Designing a minibinder against a DUF5615 domain

An exposed strand edge poses a double chemical problem: its backbone needs hydrogen-bond partners in the proper register, while the surrounding side chains, some oily and some charged, need a complementary surface. The target here, a DUF5615 domain-containing protein from Nitrososphaerota, presented such an edge flanked by helices. All structures and effects on binding below are a computational model's presumably reasonable guesses, not measurements.

Target sequence: MKILVDEMYEGYDDKLKEKGFANVESVKKLINSGMKLTSDFSVLNYARDNNMILVTADVENIKGCIENNMPCVAVSKTIVLETIVQELEKLKNDC

Starting binder: GRVVLVADNVEDFKKFVSLIAEAAEKAGIKEIEVKLVKSDSKSTRWEITFSDGRRFSLVFPDPGYEVRLWVENGKLRYKIENN

Modelled complex:
Amino acid sequence: MKILVDEMYEGYDDKLKEKGFANVESVKKLINSGMKLTSDFSVLNYARDNNMILVTADVENIKGCIENNMPCVAVSKTIVLETIVQELEKLKNDC
Amino acid sequence: GRVVLVADNVEDFKKFVSLIAEAAEKAGIKEIEVKLVKSDSKSTRWEITFSDGRRFSLVFPDPGYEVRLWVENGKLRYKIENN
């Protein structure tokens, strides 16, 4: 399972690794390292091209995941980390 | 269900239902199925299935409201009541 956390979840890549998810990338860290992930749909395309589950609260990214049947966990900014972990565990067992 | 939508408030719930309905219209979906997976004091979970095979999980973890979601005349309907 590969996971991509969107910009609004900066730091959750490290927290998810602490919870046992080994393959987690951060959009914020990728941008800071020089990747061009700031245009419309660039985050969605990156997640799709790399077979990642996107964790996001961005309405346009959520809409894109719904419309294109792309794996994601869409949560509000006030959702606690434990909810994200629980939903990712359910997706993991679906494989 | 590989798309999981977790709405921690009424406004996000309404928004997610609207996004699912819009996607159905854009794709010309003829049939939508809604199944109540679980409803308890902590959350309510539905599974929404389009006739093209797409499947969405919608979760509402706010116990302060009673929320119903169903299909009527091929369209998603909901009712939200404050308990």
């Amino acid at each position: 399972m590969k996971i991509l956390v969107d910009e609004m979840y900066e730091g959750y890549d490290d927290k998810l690794k602490e919870k046992g998810f080994a393959n987690v990338e951060s959009v914020k860290k990728l941008i800071n390292s020089g990747m061009k992930l700031t245009s419309d749909f660039s985050v969605l395309n990156y997640a799709r091209d790399n077979n990642m589950i996107l964790v996001t609260a961005d309405v346009e990214n959520i809409k894109g995941c719904i419309e294109n049947n792309m794996p994601c966990v869409a949560v509000s900014k006030t959702i606690v980390l434990e909810t994200i972990v629980q939903e990712l565990e359910k997706l993991k067992n679906d494989c | 269900g590989r798309v999981v939508l977790v709405a921690d408030n009424v406004e996000d719930f309404k928004k997610f239902v609207s996004l699912i309905a819009e996607a159905a219209e854009k794709a010309g979906i003829k049939e939508i199925e809604v199944k109540l997976v679980k409803s308890d004091s902590k959350s309510t979970r539905w599974e929404i299935t389009f006739s093209d095979g797409r499947r969405f999980s919608l979760v509402f973890p706010d116990p302060g409201y009673e929320v119903r979601l169903w299909v009527e005349n091929g369209k998603l309907r909901y009712k939200i009541e404050n308990n």

The 83-residue binder paired its first strand with target C72 and A74 and laid its first helix against the target helix bearing I62, K63 and I66. Each step mutated the template, meaning the best design so far, and was compared with it.

Step 1 made R2L and L5F. Binder R2, in the opening loop, had touched target P71 and paired with the C72 backbone; L5, in the first strand, had rested against target I66. The variant was predicted to associate more readily and became the template. L2 kept the pairing and met target L91, F5 spanned target I62, I66 and A74, and binder G1 gained backbone hydrogen bonds to target N69. The ring plausibly filled the hydrophobic patch better, though neither mutation was tested alone.

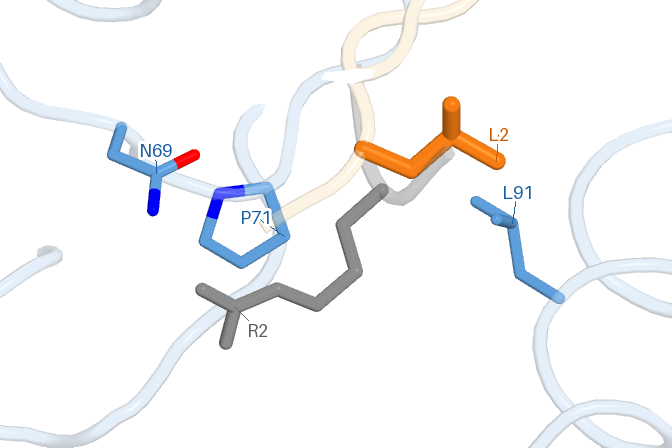
R2L near target N69, P71 and L91, with the old side chain gray, the new one orange and target residues blue. Here and below, any dashes link polar atoms that lie close in one sampled model; some don't hold up in repeat predictions, and the text doesn't count them.

Step 2 tried L2M and F5M, replacing the leucine on target L91 and the ring on target I62, I66 and A74. Once these were made, the modelled interaction was undermined. M2 lost the side-chain contact, and M5 reached only target A74. Flexible methionine may have covered the patch less well than a broad ring.

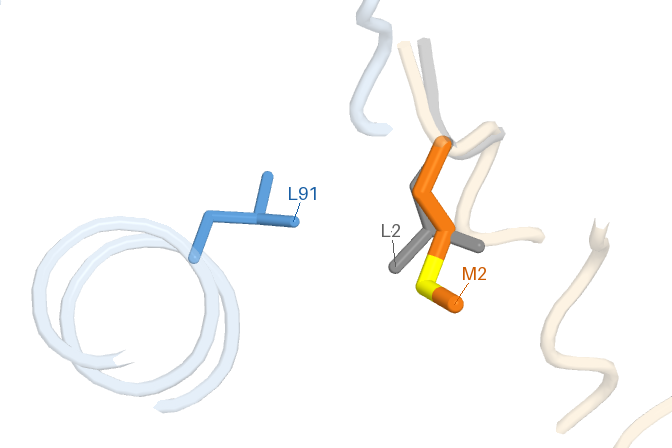
L2M beside target L91.

Step 3 combined V3R and D8Q. Binder V3, in the first strand, had nestled against target C65, I66 and C72; D8, in the following loop, had hydrogen-bonded to target S76 and T78. The variant was predicted to bind far less strongly. R3 left target C65 and I66 for N69 and M70, Q8 lost the side-chain hydrogen bonds, and G1 released target N69. The new polar contacts apparently could not repay those losses.

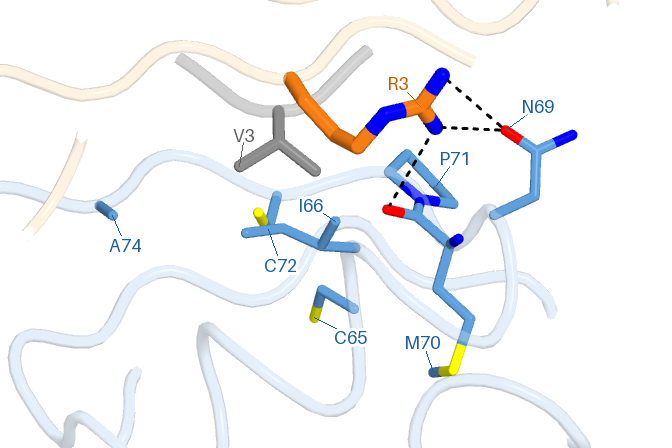
V3R among target C65, I66, N69, M70 and C72.

Step 4 introduced L2F and K15F. Binder L2 had touched target L91, while K15, in the first helix, had only grazed target V59. Had these mutations gone ahead, they would have displaced a better predicted binder. F15 settled on target V59, but F2 lost target L91 and F5 lost target I62. Added aromatic bulk perhaps disturbed the existing fit.

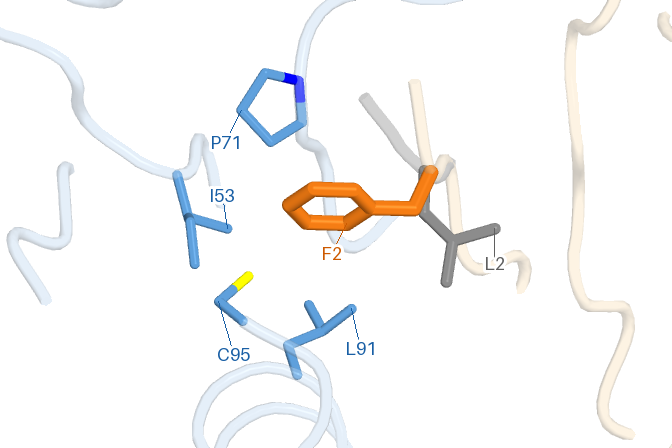
L2F near target I53, P71, L91 and C95.

Step 5 made G1H and D8S, changing the glycine bonded to target N69 and the aspartate bonded to target S76 and T78. The computed call was that binding went sharply down. H1 lost the glycine's bonds; S8 kept the aspartate's hydrogen bonds but not its packing on target S76, T78 and I79. Either end of the strand could have been responsible.

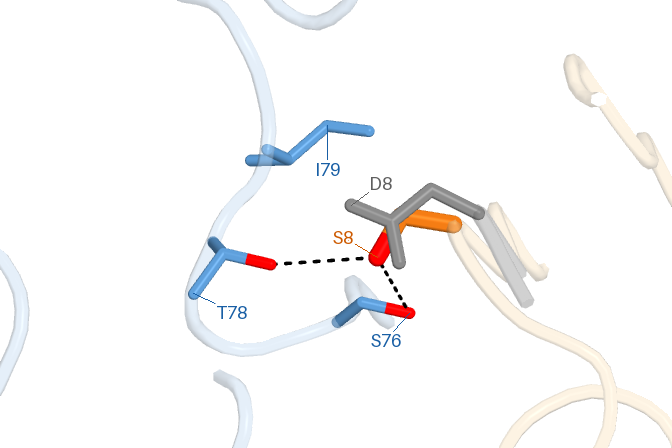
D8S beside target S76, T78 and I79.

Step 6 paired A7I with F56A. Binder A7, in the first strand, had brushed target S76, and F56, in the fourth, had leaned on target I66. The pair was a large predicted loss for binding. The complex could not be modelled reliably, so no new contacts could be read. Crowding at position 7 and a cavity at 56 were both possible causes.

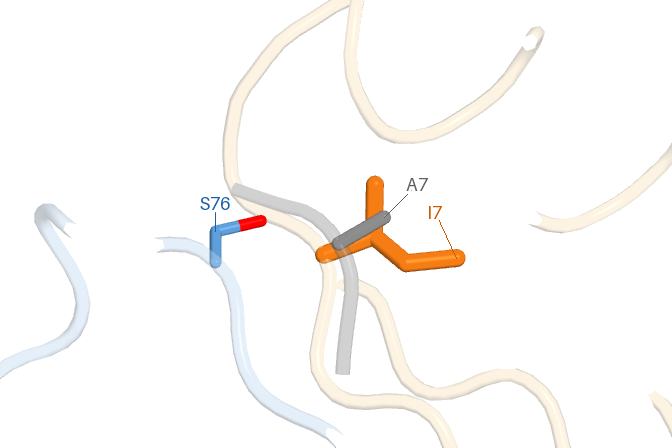
A7I near target S76.

Step 7 tested V4T alone. Binder V4, in the first strand, had paired with target C72 and A74 while its side chain touched target E87 and L91. The variant was expected to associate about as readily as the template, which was retained. T4 lost only the contact with target L91. Threonine has nearly valine's branched shape, which probably mattered more here than polarity.

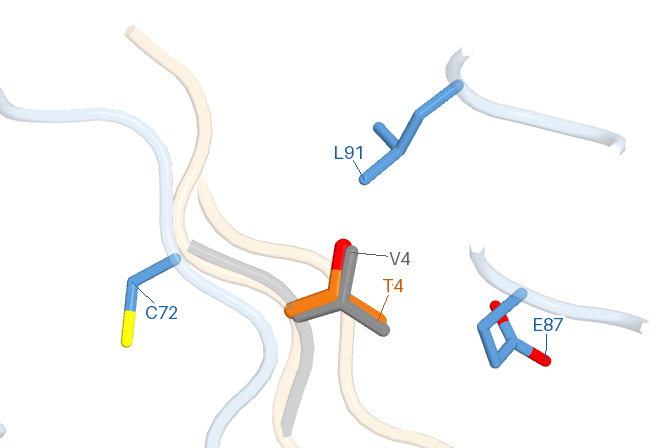
V4T among target C72, E87 and L91.

Step 8 made V4I, at the same valine on target E87 and L91, and A23V, where the first helix had skimmed target I66. With both in place, the predicted interaction weakened. I4 kept valine's contacts and V23 reached target I66 and E67, although binder V6 lost target E87. The contacts did not clearly explain the decline.

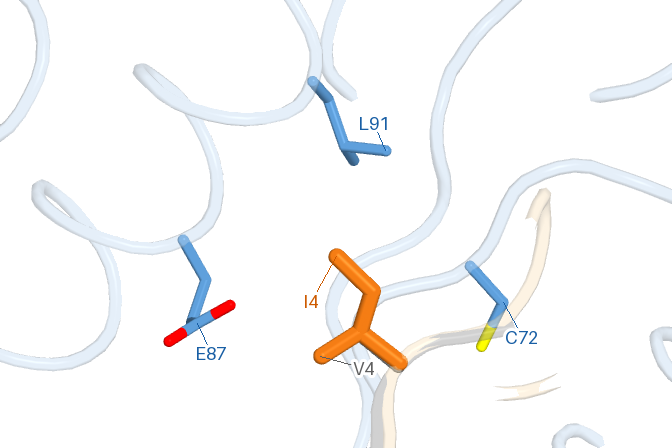
V4I among target C72, E87 and L91.

Step 9 isolated D8Q, replacing the aspartate hydrogen-bonded to target S76 and T78. Assessed against the target, the variant bound less strongly in the model. Q8 merely touched target I79, and backbone bonds from G1 to target N69 and from V6 to target S76 disappeared. The longer side chain probably could not engage this hydroxyl-rich loop closely, unsettling the strand.

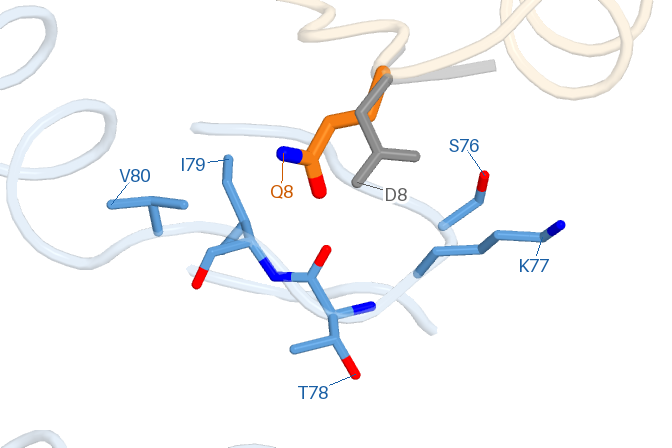
D8Q beside target S76, K77, T78 and I79.

Step 10 combined N9D and K26G. Binder N9, in a loop, had scarcely reached target S76; K26, in the first helix, had formed a salt bridge with target E67. If adopted, the pair would have given a far poorer predicted binder than the template. Neither new residue held a steady contact, and the strand lost backbone bonds at both ends. Glycine removed the bridge and may have loosened the helix, though D9 could also have contributed.

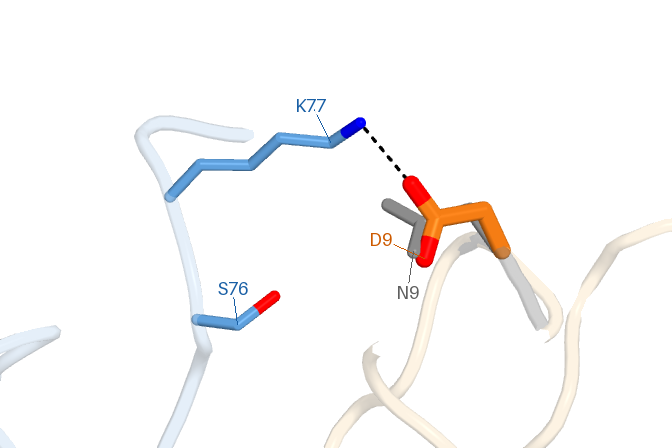
N9D near target S76 and K77.

Step 11 made L2K, where leucine had paired with target C72 and touched target L91. Here the prediction was that binding went up, and the variant became the template. K2 kept only the backbone pairing, while binder F16 gained contact with target A74. Lysine may suit a partly exposed position, but the contacts left the gain largely unexplained. Touching target L91 from here was evidently dispensable.

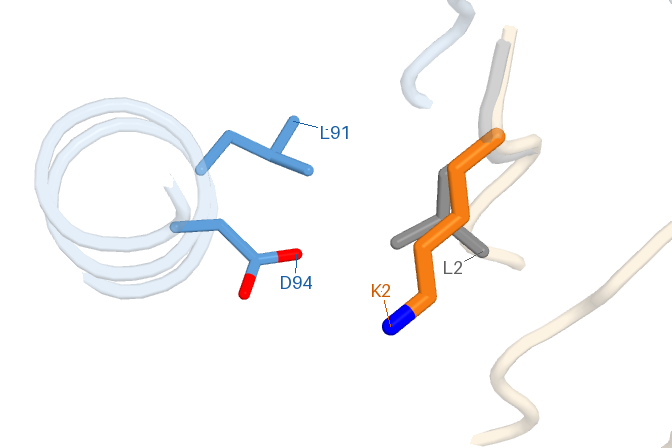
L2K near target L91 and D94.

Step 12 introduced P61E in a binder loop and V71I in the fifth strand; neither old residue had steadily touched the target. The pair was a predicted gain for binding and was carried forward. E61 hydrogen-bonded to target T83, while I71 made no steady contact. Binder K2, V6 and L19 gained packing on target L91, T83 and I62, respectively. The new hydrogen bond was a plausible cause, but an indirect effect of I71 remained possible.

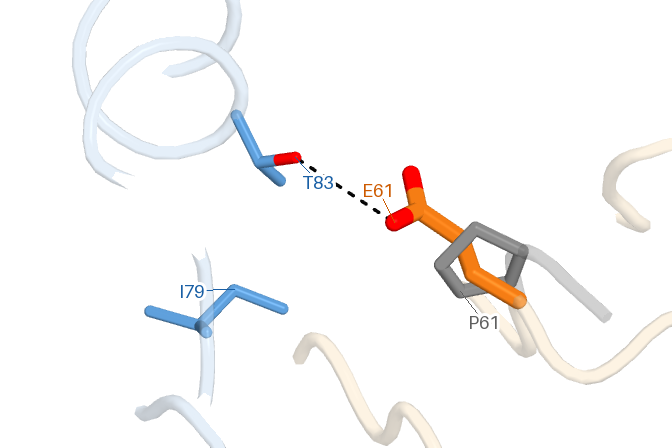
P61E beside target I79 and T83.

Step 13 tried G1T and A7V, at the glycine bonded to target N69 and the alanine grazing target S76. The variant was modelled as associating far less readily. T1 lay against target N69 and M70 without the backbone bonds, and V7 gained nothing. Glycine's backbone freedom may have been what allowed those bonds, although position 7 had also grown.

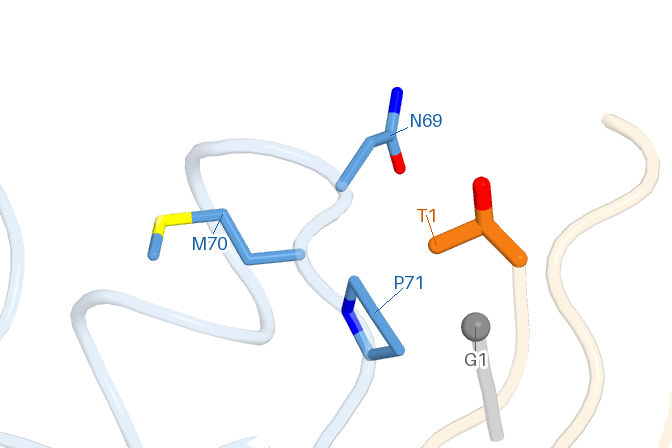
G1T near target N69, M70 and P71.

Step 14 made V6I and E11K. Binder V6, in the first strand, had paired with target A74 and S76 and sat among target V75, I79, T83 and E87; E11, in the first helix, had no steady partner. Once both were made, the computed interaction suffered. I6 kept valine's contacts and K11 found none, while binder E22 lost its salt bridge to target K63. Extra bulk or the charge reversal might have shifted the helix.

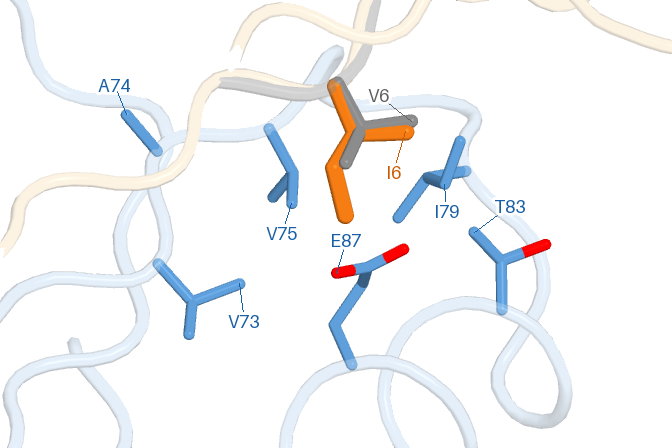
V6I among target V75, I79, T83 and E87.

Step 15 tested V4Y alone, replacing the valine against target E87 and L91. This variant was expected to bind far less strongly. Y4 kept its backbone pairing but exchanged those neighbors for target V73, and K2 lost target L91. Given that threonine had been tolerated, the ring was probably too large for the space.

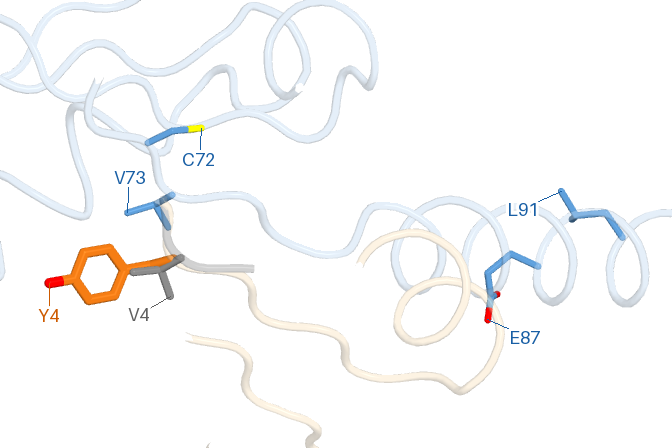
V4Y among target C72, V73, E87 and L91.

Step 16 combined G1D and V3I, at the glycine bonded to target N69 and the valine on target C65, I66 and C72. Had they gone ahead, the old template would have been much the better predicted binder. I3 kept valine's partners, but D1 hardly reached target N69. Every replacement of G1 had lost its bonds, suggesting a need for glycine, although each came with a second mutation.

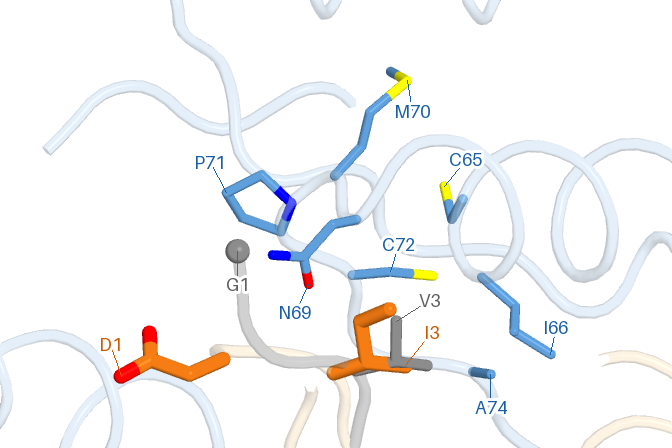
V3I and G1D near target C65, I66, N69 and C72.

Step 17 made V6R and F56W. Binder V6 had sat among target V75, I79, T83 and E87, and F56 against target I66. The call was that predicted binding fell steeply. R6 formed a salt bridge with target E87, but left target V75 and approached the like charge of target K90. W56 still touched target I66, while V3 lost target C65 and I66, and F5 lost target I62. Disrupted hydrophobic packing likely outweighed the new bridge.

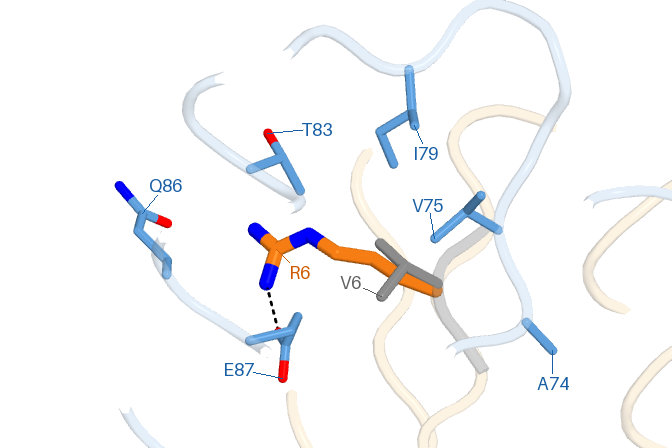
V6R among target V75, I79, T83 and E87.

The best design was the template from step 12, carrying R2K, L5F, P61E and V71I. It was predicted to bind far better than the start, with a confidently modelled interface.

Final binder: GKVVFVADNVEDFKKFVSLIAEAAEKAGIKEIEVKLVKSDSKSTRWEITFSDGRRFSLVFEDPGYEVRLWIENGKLRYKIENN

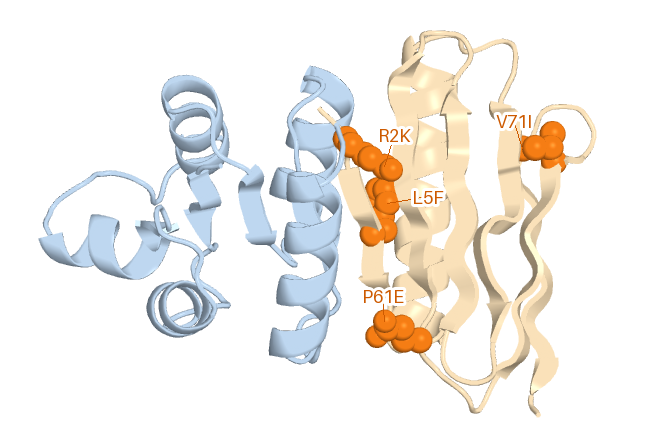
The final complex, with the target pale blue, the binder pale orange and side chains that differ from the start as orange spheres.

The predictions favored a binder whose first residues ran along the target backbone from N69 to S76. That meant glycine at position 1, lysine over leucine at 2, compact valines at 3, 4 and 6 (with threonine tolerated at 4), phenylalanine at 5 over target I62, I66 and A74, and a short aspartate at 8 for target S76 and T78. Around this strand, the favored design kept F56 on target I66, E22 and K26 opposite target K63 and E67, and E61 bonded to target T83. The predictions disfavored tyrosine at 4 and glutamine at 8. On the less certain evidence of paired mutations, they also argued against replacing G1, putting arginine at 3 or 6, enlarging A7, or stripping the side chains from K26 and F56.